# Substitutions in a minibinder against a Providencia protein

The target is a carboxymuconolactone decarboxylase family protein from Providencia.

Target sequence: MSALRLTYSTLSPEAYKGLIDCKNALNKSGLGKELIELVNLRVSQINGCAFCLDMHASSLRHSGVSNKKIDTLAGWRVSHYFNAQERAALAWTEAVVNIAESGTSDDLFDELKHHFSDVQISDLTIAIGLMSAFNRIAIALRQ

Starting binder: GLTPEERERAQRALFRRFLRVLATGDDRKVLHFLPENVDDYVSDALFDRMQRLFKEAVERARRAAQ

Predicted starting complex, target first:
């Protein structure tokens, strides 16, 4: 077994189940699984969770997303593989993950509203927070 | 939803997959398995059982490494 600091799912099973329940609720969202997985991969890149990077990249490949799209995700701003809806979501993702440094401007939110309903924006924002929580816990407690 | 029989069958299949992942001895694979595979059909009792087995495996490995 790999050397983990703490096996947190067994030490805090009720809190950990709460995170899983949140993930299950988001799987029913109108965002679609591919967009959620792109967002999850980008969050994991920003937070530096190698374990999560492998998981989400593998998930995207199995759903048929090209290696070129996956490999260029961190450079999405200058990549032609991402449509306008995906670009709005990725810009929002970066702002929310880095919220203490960048905030979330009204212009960025207004662009998001061109592509997503209020429910979708709420779900997207919660999904970013949830993935960041999984990343942070994993990095802190399982190296 | 799932009928009671379909739910029970799905839970048995999930538990078998969990045991295979647990047998790898890789705690990170087990931690990855949980959020990806524990769905609404999984009872609290099954979740608790999986967590007990994981805890026991970790304790056994730590004692063996001392």
């Amino acid at each position: 077994m790999s050397a983990l600091r703490l096996t947190y799912s067994t030490l805090s099973p009720e809190a950990y189940k709460g995170l899983i329940d949140c993930k299950n609720a988001l799987n029913k969202s109108g965002l679609g699984k591919e967009l959620i997985e792109l967002v999850n991969l980008r969050v994991s890149q920003i937070n530096g969770c190698a374990f999560c990077l492998d998981m989400h990249a593998s998930s995207l490949r199995h759903s048929g997303v090209s290696n070129k799209k996956i490999d260029t995700l961190a450079g999405w701003r200058v990549s032609h593989y991402f449509n306008a809806q995906e670009r709005a979501a990725l810009a929002w993702t970066e702002a929310v993950v880095n919220i203490a440094e960048s905030g979330t401007s009204d212009d960025l939110f207004d662009e998001l509203k061109h592509h997503f309903s209020d429910v979708q924006i709420s779900d997207l924002t919660i999904a970013i927070g949830l993935m960041s929580a999984f990343n942070r816990i994993a990095i802190a407690l399982r190296q | 939803g799932l009928t009671p029989e379909e739910r029970e069958r799905a839970q048995r299949a999930l538990f078998r997959r969990f045991l295979r992942v647990l047998a790898t001895g890789d705690d990170r694979k087990v931690l990855h398995f949980l959020p990806e595979n524990v769905d609404d059909y999984v009872s609290d009792a099954l979740f608790d059982r999986m967590q007990r087995l994981f805890k026991e495996a970790v304790e056994r490995a730590r004692r063996a490494a001392q």

All structures and binding changes here are computed predictions, not measurements.

## Step 1: F54N

Problem: Could F54N, in the binder's helix 3, weaken the interaction with the target?

Solution: Yes, it is predicted to weaken it greatly. In the starting design, our first baseline, F54 rests against target T7 and T10. The asparagine variant cannot be placed reliably, suggesting that this patch needs nonpolar cover.

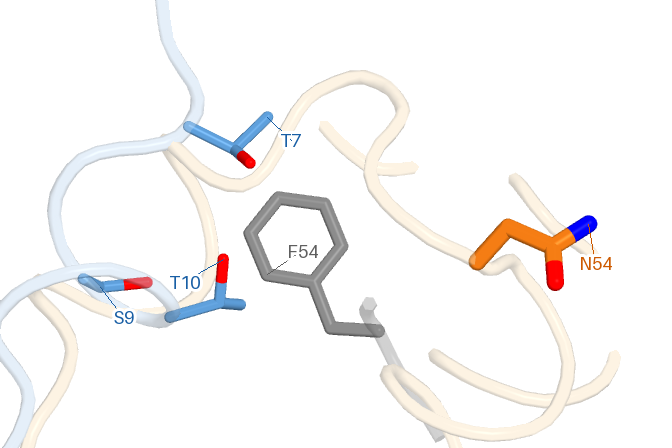
F54N is overlaid on the baseline pose near target T7 and T10, with the old side chain gray, the new one orange and target residues blue. Dashes in these pictures mark polar contacts in a single prediction; the description keeps to bonds found in a majority of the models.

## Step 2: H32W

Problem: How does H32W in helix 2 affect binding?

Solution: Neutral, by prediction. Binder H32 touches target F51 and M55, and tryptophan also reaches target C52 and F134. The wider contact brings no clear benefit, so the baseline stands.

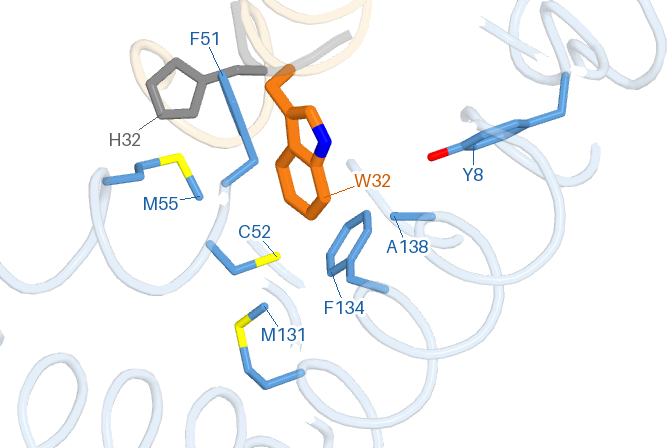
H32W is shown with target F51, C52, M55 and F134.

## Step 3: Q51L

Problem: I need a binder at least as good as the baseline. Does Q51L in helix 3 clear that bar?

Solution: No, it is predicted to fall short. Leucine gives up glutamine's hydrogen bonds to target S9 and trades contact with target T10 for P13. Binder V58 also leaves target T7, so altered packing may contribute to the loss.

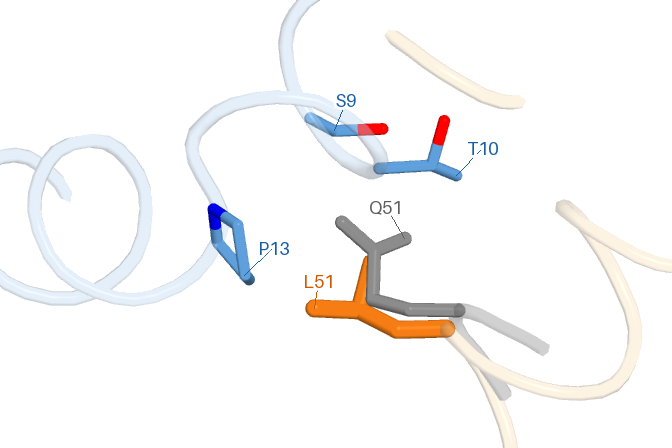
Q51L is shown with target S9, T10 and P13.

## Step 4: L31D and Q51H

Problem: Could L31D with Q51H weaken the interaction?

Solution: Yes, predicted binding falls sharply, and no dependable complex emerges. Binder L31, in helix 2, normally nestles among target L4, Y8, S9 and R142, while binder Q51 hydrogen-bonds to S9. Burying aspartate's charge is a plausible cost, but the substitutions' effects cannot be separated.

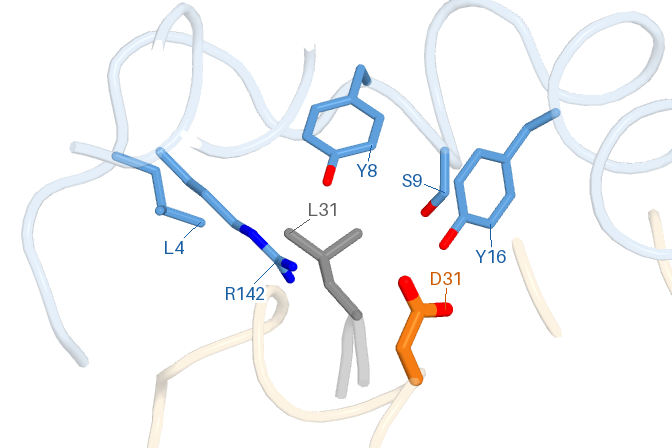
L31D is overlaid on the baseline pose near target L4, Y8, S9 and R142.

## Step 5: V38E

Problem: What is the effect of the loop substitution V38E on binding?

Solution: Strongly negative, in the model. Binder V38 leans on target I20 and makes a backbone hydrogen bond to target N24. Charged glutamate probably suits the nonpolar isoleucine poorly, though the variant's placement is too uncertain to tell.

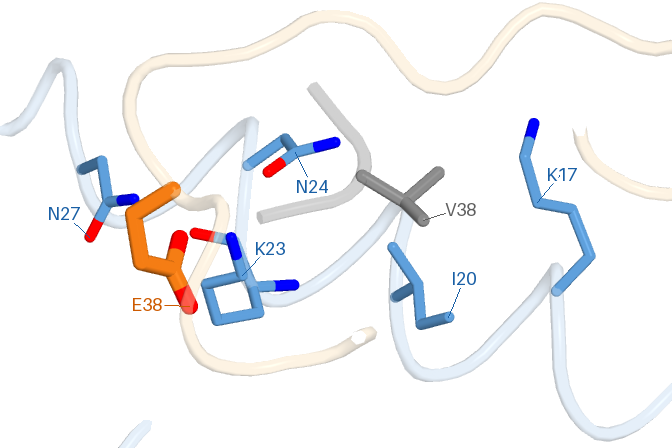
V38E is overlaid on the baseline pose near target I20 and N24.

## Step 6: D40M

Problem: Does D40M, in the same loop, at least match the baseline?

Solution: No, it is expected to fall far short, with no trustworthy bound arrangement. Binder D40 forms a salt bridge with target K28. Uncharged methionine cannot replace this pairing, which may anchor the loop.

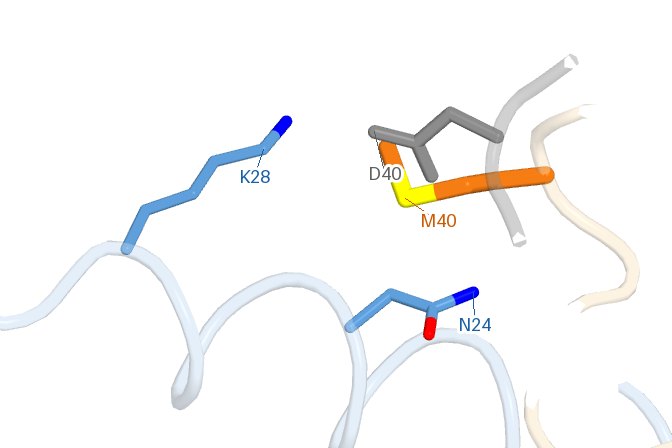
D40M is overlaid on the baseline pose near target N24 and K28.

## Step 7: D27N

Problem: Could D27N in helix 2 weaken the interaction?

Solution: Yes, predicted binding is weaker. Both side chains touch target L4, and binder R28 even gains a hydrogen bond to the backbone of target S2. These contacts do not explain the decline. The starting design remains the baseline.

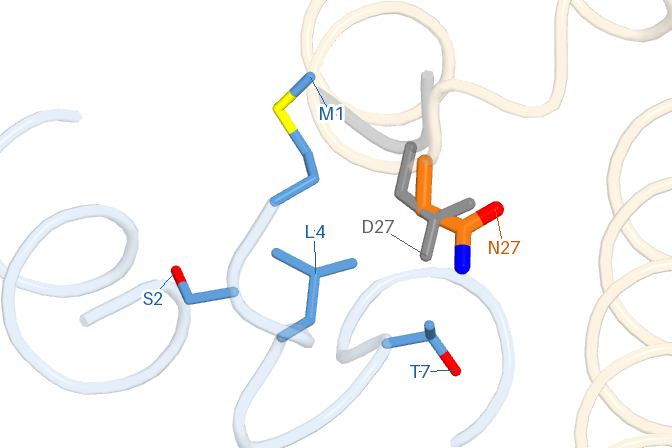
D27N is shown with target S2 and L4.

## Step 8: F47W

Problem: What does F47W in helix 3 do to binding?

Solution: Positive, by prediction. Binder F47 lies against target P13, K17 and I20. Tryptophan keeps the K17 and I20 contacts, and its ring NH, which phenylalanine lacks, hydrogen-bonds to the P13 backbone. Binder V38 also reaches K17. These gains apparently outweigh losing binder D44's salt bridge to K17 and binder L31's backbone hydrogen bond to target Y16. F47W joins the baseline.

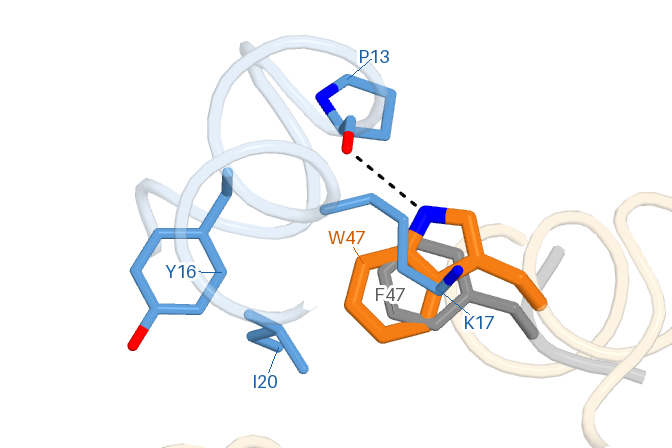
F47W is shown with target P13, Y16, K17 and I20.

## Step 9: P35S

Problem: I need to at least equal the baseline. Does P35S in helix 2 manage that?

Solution: Yes, it is predicted to match it. Serine preserves proline's backbone hydrogen bond to target K23, so the proline ring seems dispensable. Binder L31 picks up target S9 and Q143 without evident benefit, and P35 stays.

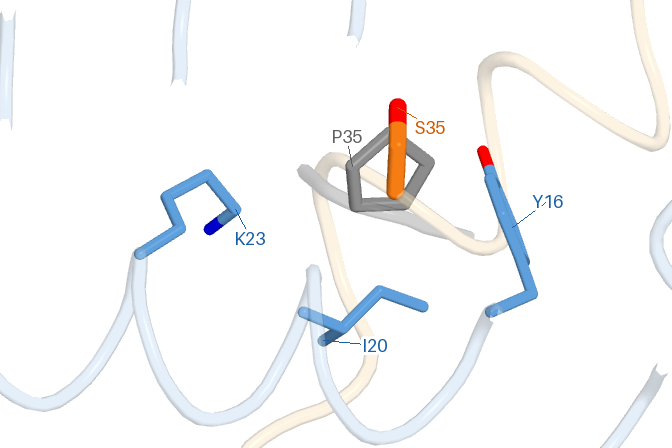
P35S is shown with target Y16, I20 and K23.

## Step 10: D27A and H32R

Problem: Could D27A with H32R weaken the interaction?

Solution: Unlikely; the pair is predicted to strengthen it. Arginine keeps histidine's contacts with target F51 and M55 and adds a salt bridge to target D54. Alanine retains target L4, trades target T7 for M1 and makes a backbone hydrogen bond to target S2. Binder G25 and D26 also bond to S2, while binder L31 leaves L4. Either substitution could drive the gain, and both enter the baseline.

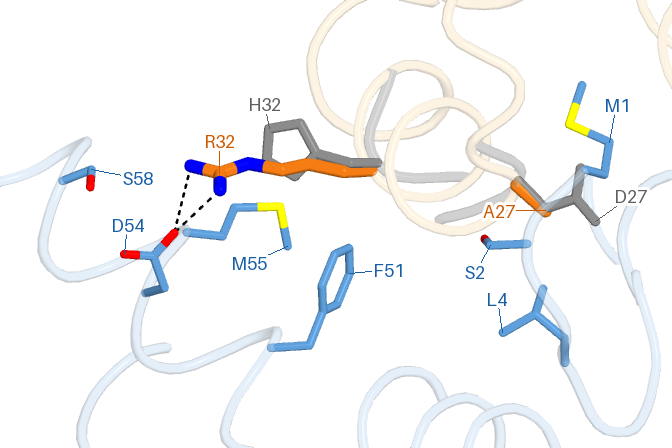
D27A and H32R are shown with target M1, S2, L4, F51, D54 and M55.

## Step 11: D40W and W47I

Problem: What is the effect of D40W with W47I on binding?

Solution: Strongly negative, as computed, with no reliable docking. Tryptophan cannot form binder D40's salt bridge to target K28, and isoleucine cannot supply binder W47's hydrogen bond to target P13. Either loss might be responsible, and neither substitution is kept.

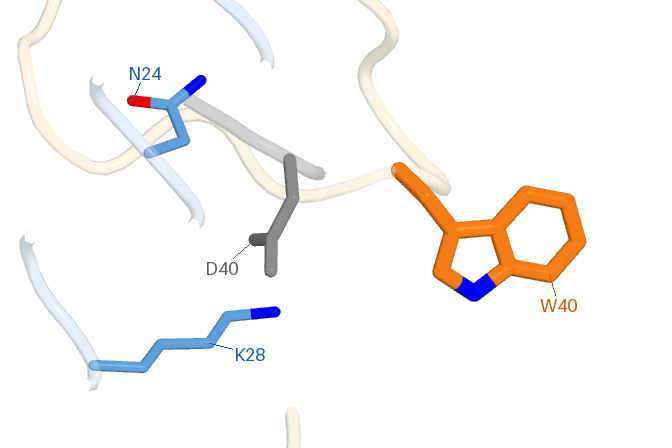
D40W is overlaid on the baseline pose near target N24 and K28.

## Step 12: P35Y

Problem: Does P35Y clear the bar set by the baseline?

Solution: Yes, and it is predicted to surpass it. Tyrosine keeps the backbone hydrogen bond to target K23 and settles among target I20, K23, M55, H56, M131 and F134. It probably fills a largely nonpolar pocket that proline and serine leave empty. Binder R28 gains contact with target F51, and binder D39 meets target N24 and forms a salt bridge with target K28, although binder W47 leaves I20. P35Y is carried forward.

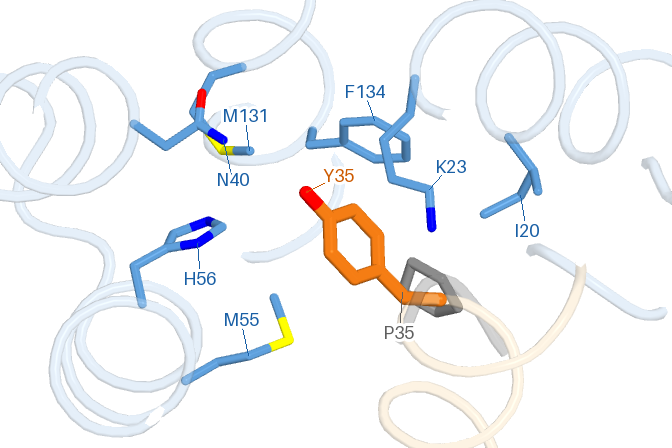
P35Y is shown with target I20, K23, M55, H56, M131 and F134.

## Step 13: A27D and K55A

Problem: Could A27D with K55A weaken the interaction?

Solution: Unlikely; predicted binding stays similar. Aspartate touches target S2 and L4 but loses alanine's contact with target M1 and its bond to S2. In helix 3, alanine touches target T10 as lysine does. This hints that H32R matters more in step 10, without isolating it. The baseline is unchanged.

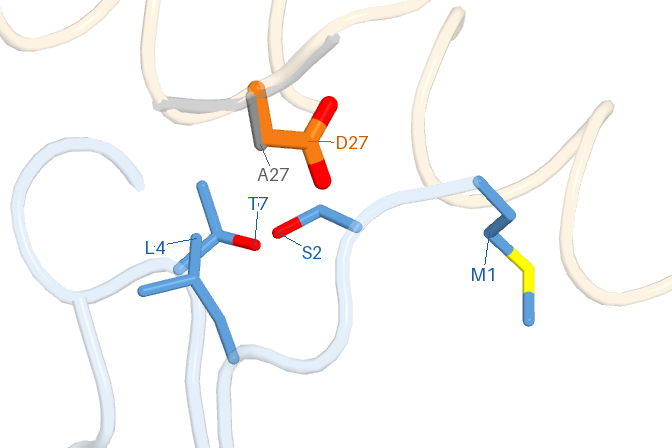
A27D is shown with target M1, S2 and L4.

## Step 14: F54L

Problem: How does F54L affect binding?

Solution: Neutral, in the model. Leucine covers target M1, T7 and T10 as phenylalanine does, though binder Q51 loses its hydrogen bond to T10 and its contact with target P13. Alongside F54N, this suggests that nonpolar bulk matters more than aromaticity. F54 stays.

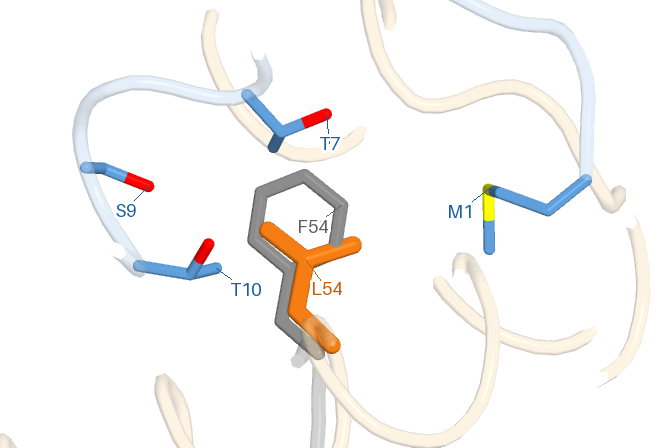
F54L is shown with target M1, T7 and T10.

## Step 15: E36M and Q51M

Problem: I need a binder no worse than the baseline. Does E36M with Q51M qualify?

Solution: Yes, it is expected to match the baseline, which stands. Binder M36 keeps glutamate's contact with target M55. Binder M51 still touches target S9 and P13 but loses the hydrogen bonds to target S9 and T10. Those bonds appear dispensable here, so their loss may not fully explain Q51L.

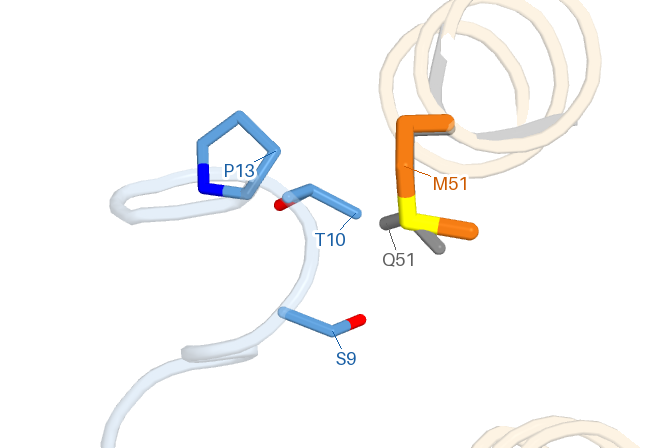
Q51M is shown with target S9, T10 and P13.

## Step 16: V58Y

Problem: Could V58Y in helix 3 weaken the interaction?

Solution: Unlikely; modelled binding stays similar. Tyrosine keeps valine's contact with target T7, reaches target M1 and hydrogen-bonds to the backbone of target L4. Extra contacts with this possibly flexible chain end may be worth little. V58 stays.

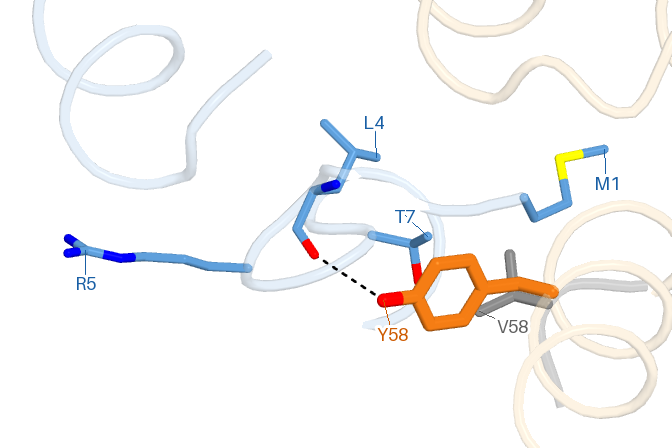
V58Y is shown with target M1, L4 and T7.

## Step 17: E36M

Problem: What is the effect of E36M alone on binding?

Solution: Neutral, by prediction. Both side chains reach from helix 2 to target M55, suggesting that glutamate's carbon chain suffices and its charge matters little. E36 stays.

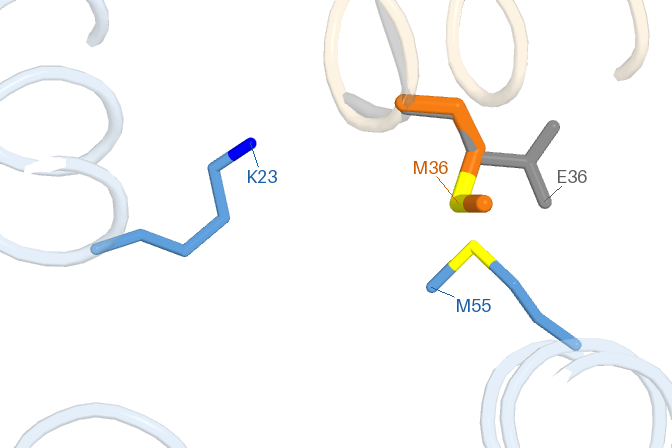
E36M is shown with target K23 and M55.

## Step 18: Q51M and K55A

Problem: Is the variant with Q51M and K55A at least as good as the baseline?

Solution: Yes, it is predicted to match it. Methionine retains target S9 and P13 without glutamine's hydrogen bonds, and alanine retains target T10. Binder L31 gains contact with target Y16 and binder R32 hydrogen-bonds to target S58, perhaps compensating. Neither substitution is adopted.

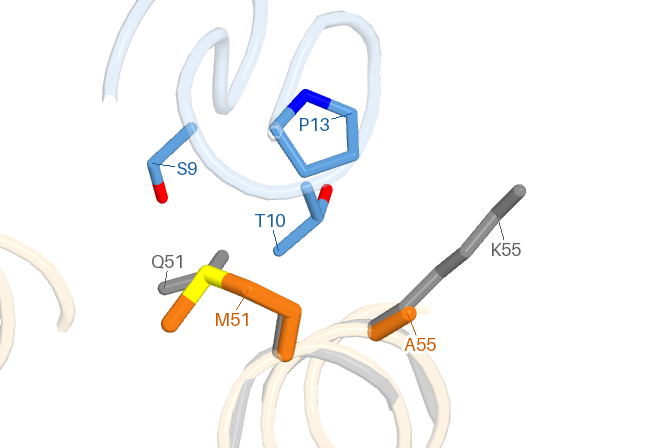
Q51M and K55A are shown with target S9, T10 and P13.

## What this target wants

The best design carries D27A, H32R, P35Y and F47W, and its predicted binding is far better than the starting design's.

Final binder: GLTPEERERAQRALFRRFLRVLATGDARKVLRFLYENVDDYVSDALWDRMQRLFKEAVERARRAAQ

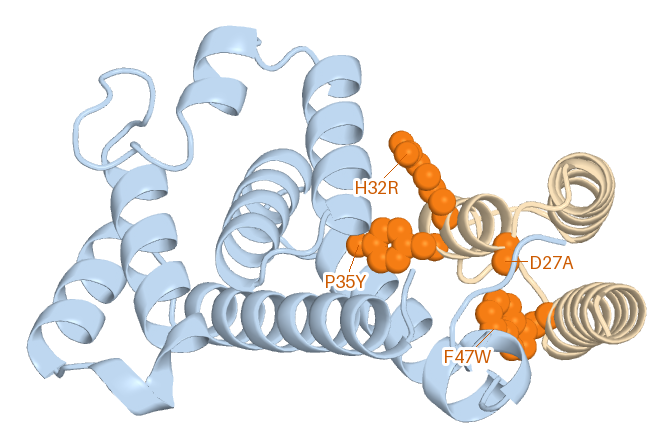
The final complex shows the target in pale blue, the binder in pale orange and the changed side chains as orange spheres.

The predictions favor tyrosine at binder position 35, reaching toward target M131 and F134, and tryptophan at 47, hydrogen-bonding to the backbone of target P13. They also favor arginine at 32 opposite target D54, tested together with alanine at 27. They support keeping nonpolar side chains at binder positions 38, 54 and probably 31, and aspartate at 40 facing target K28.

Binder positions 36, 55 and 58 appear more forgiving, and 51 accepts methionine. The substitutions to avoid are those that make the nonpolar anchors polar or remove the charge at 40, along with D27N and Q51L, which both lower the starting design's predicted binding.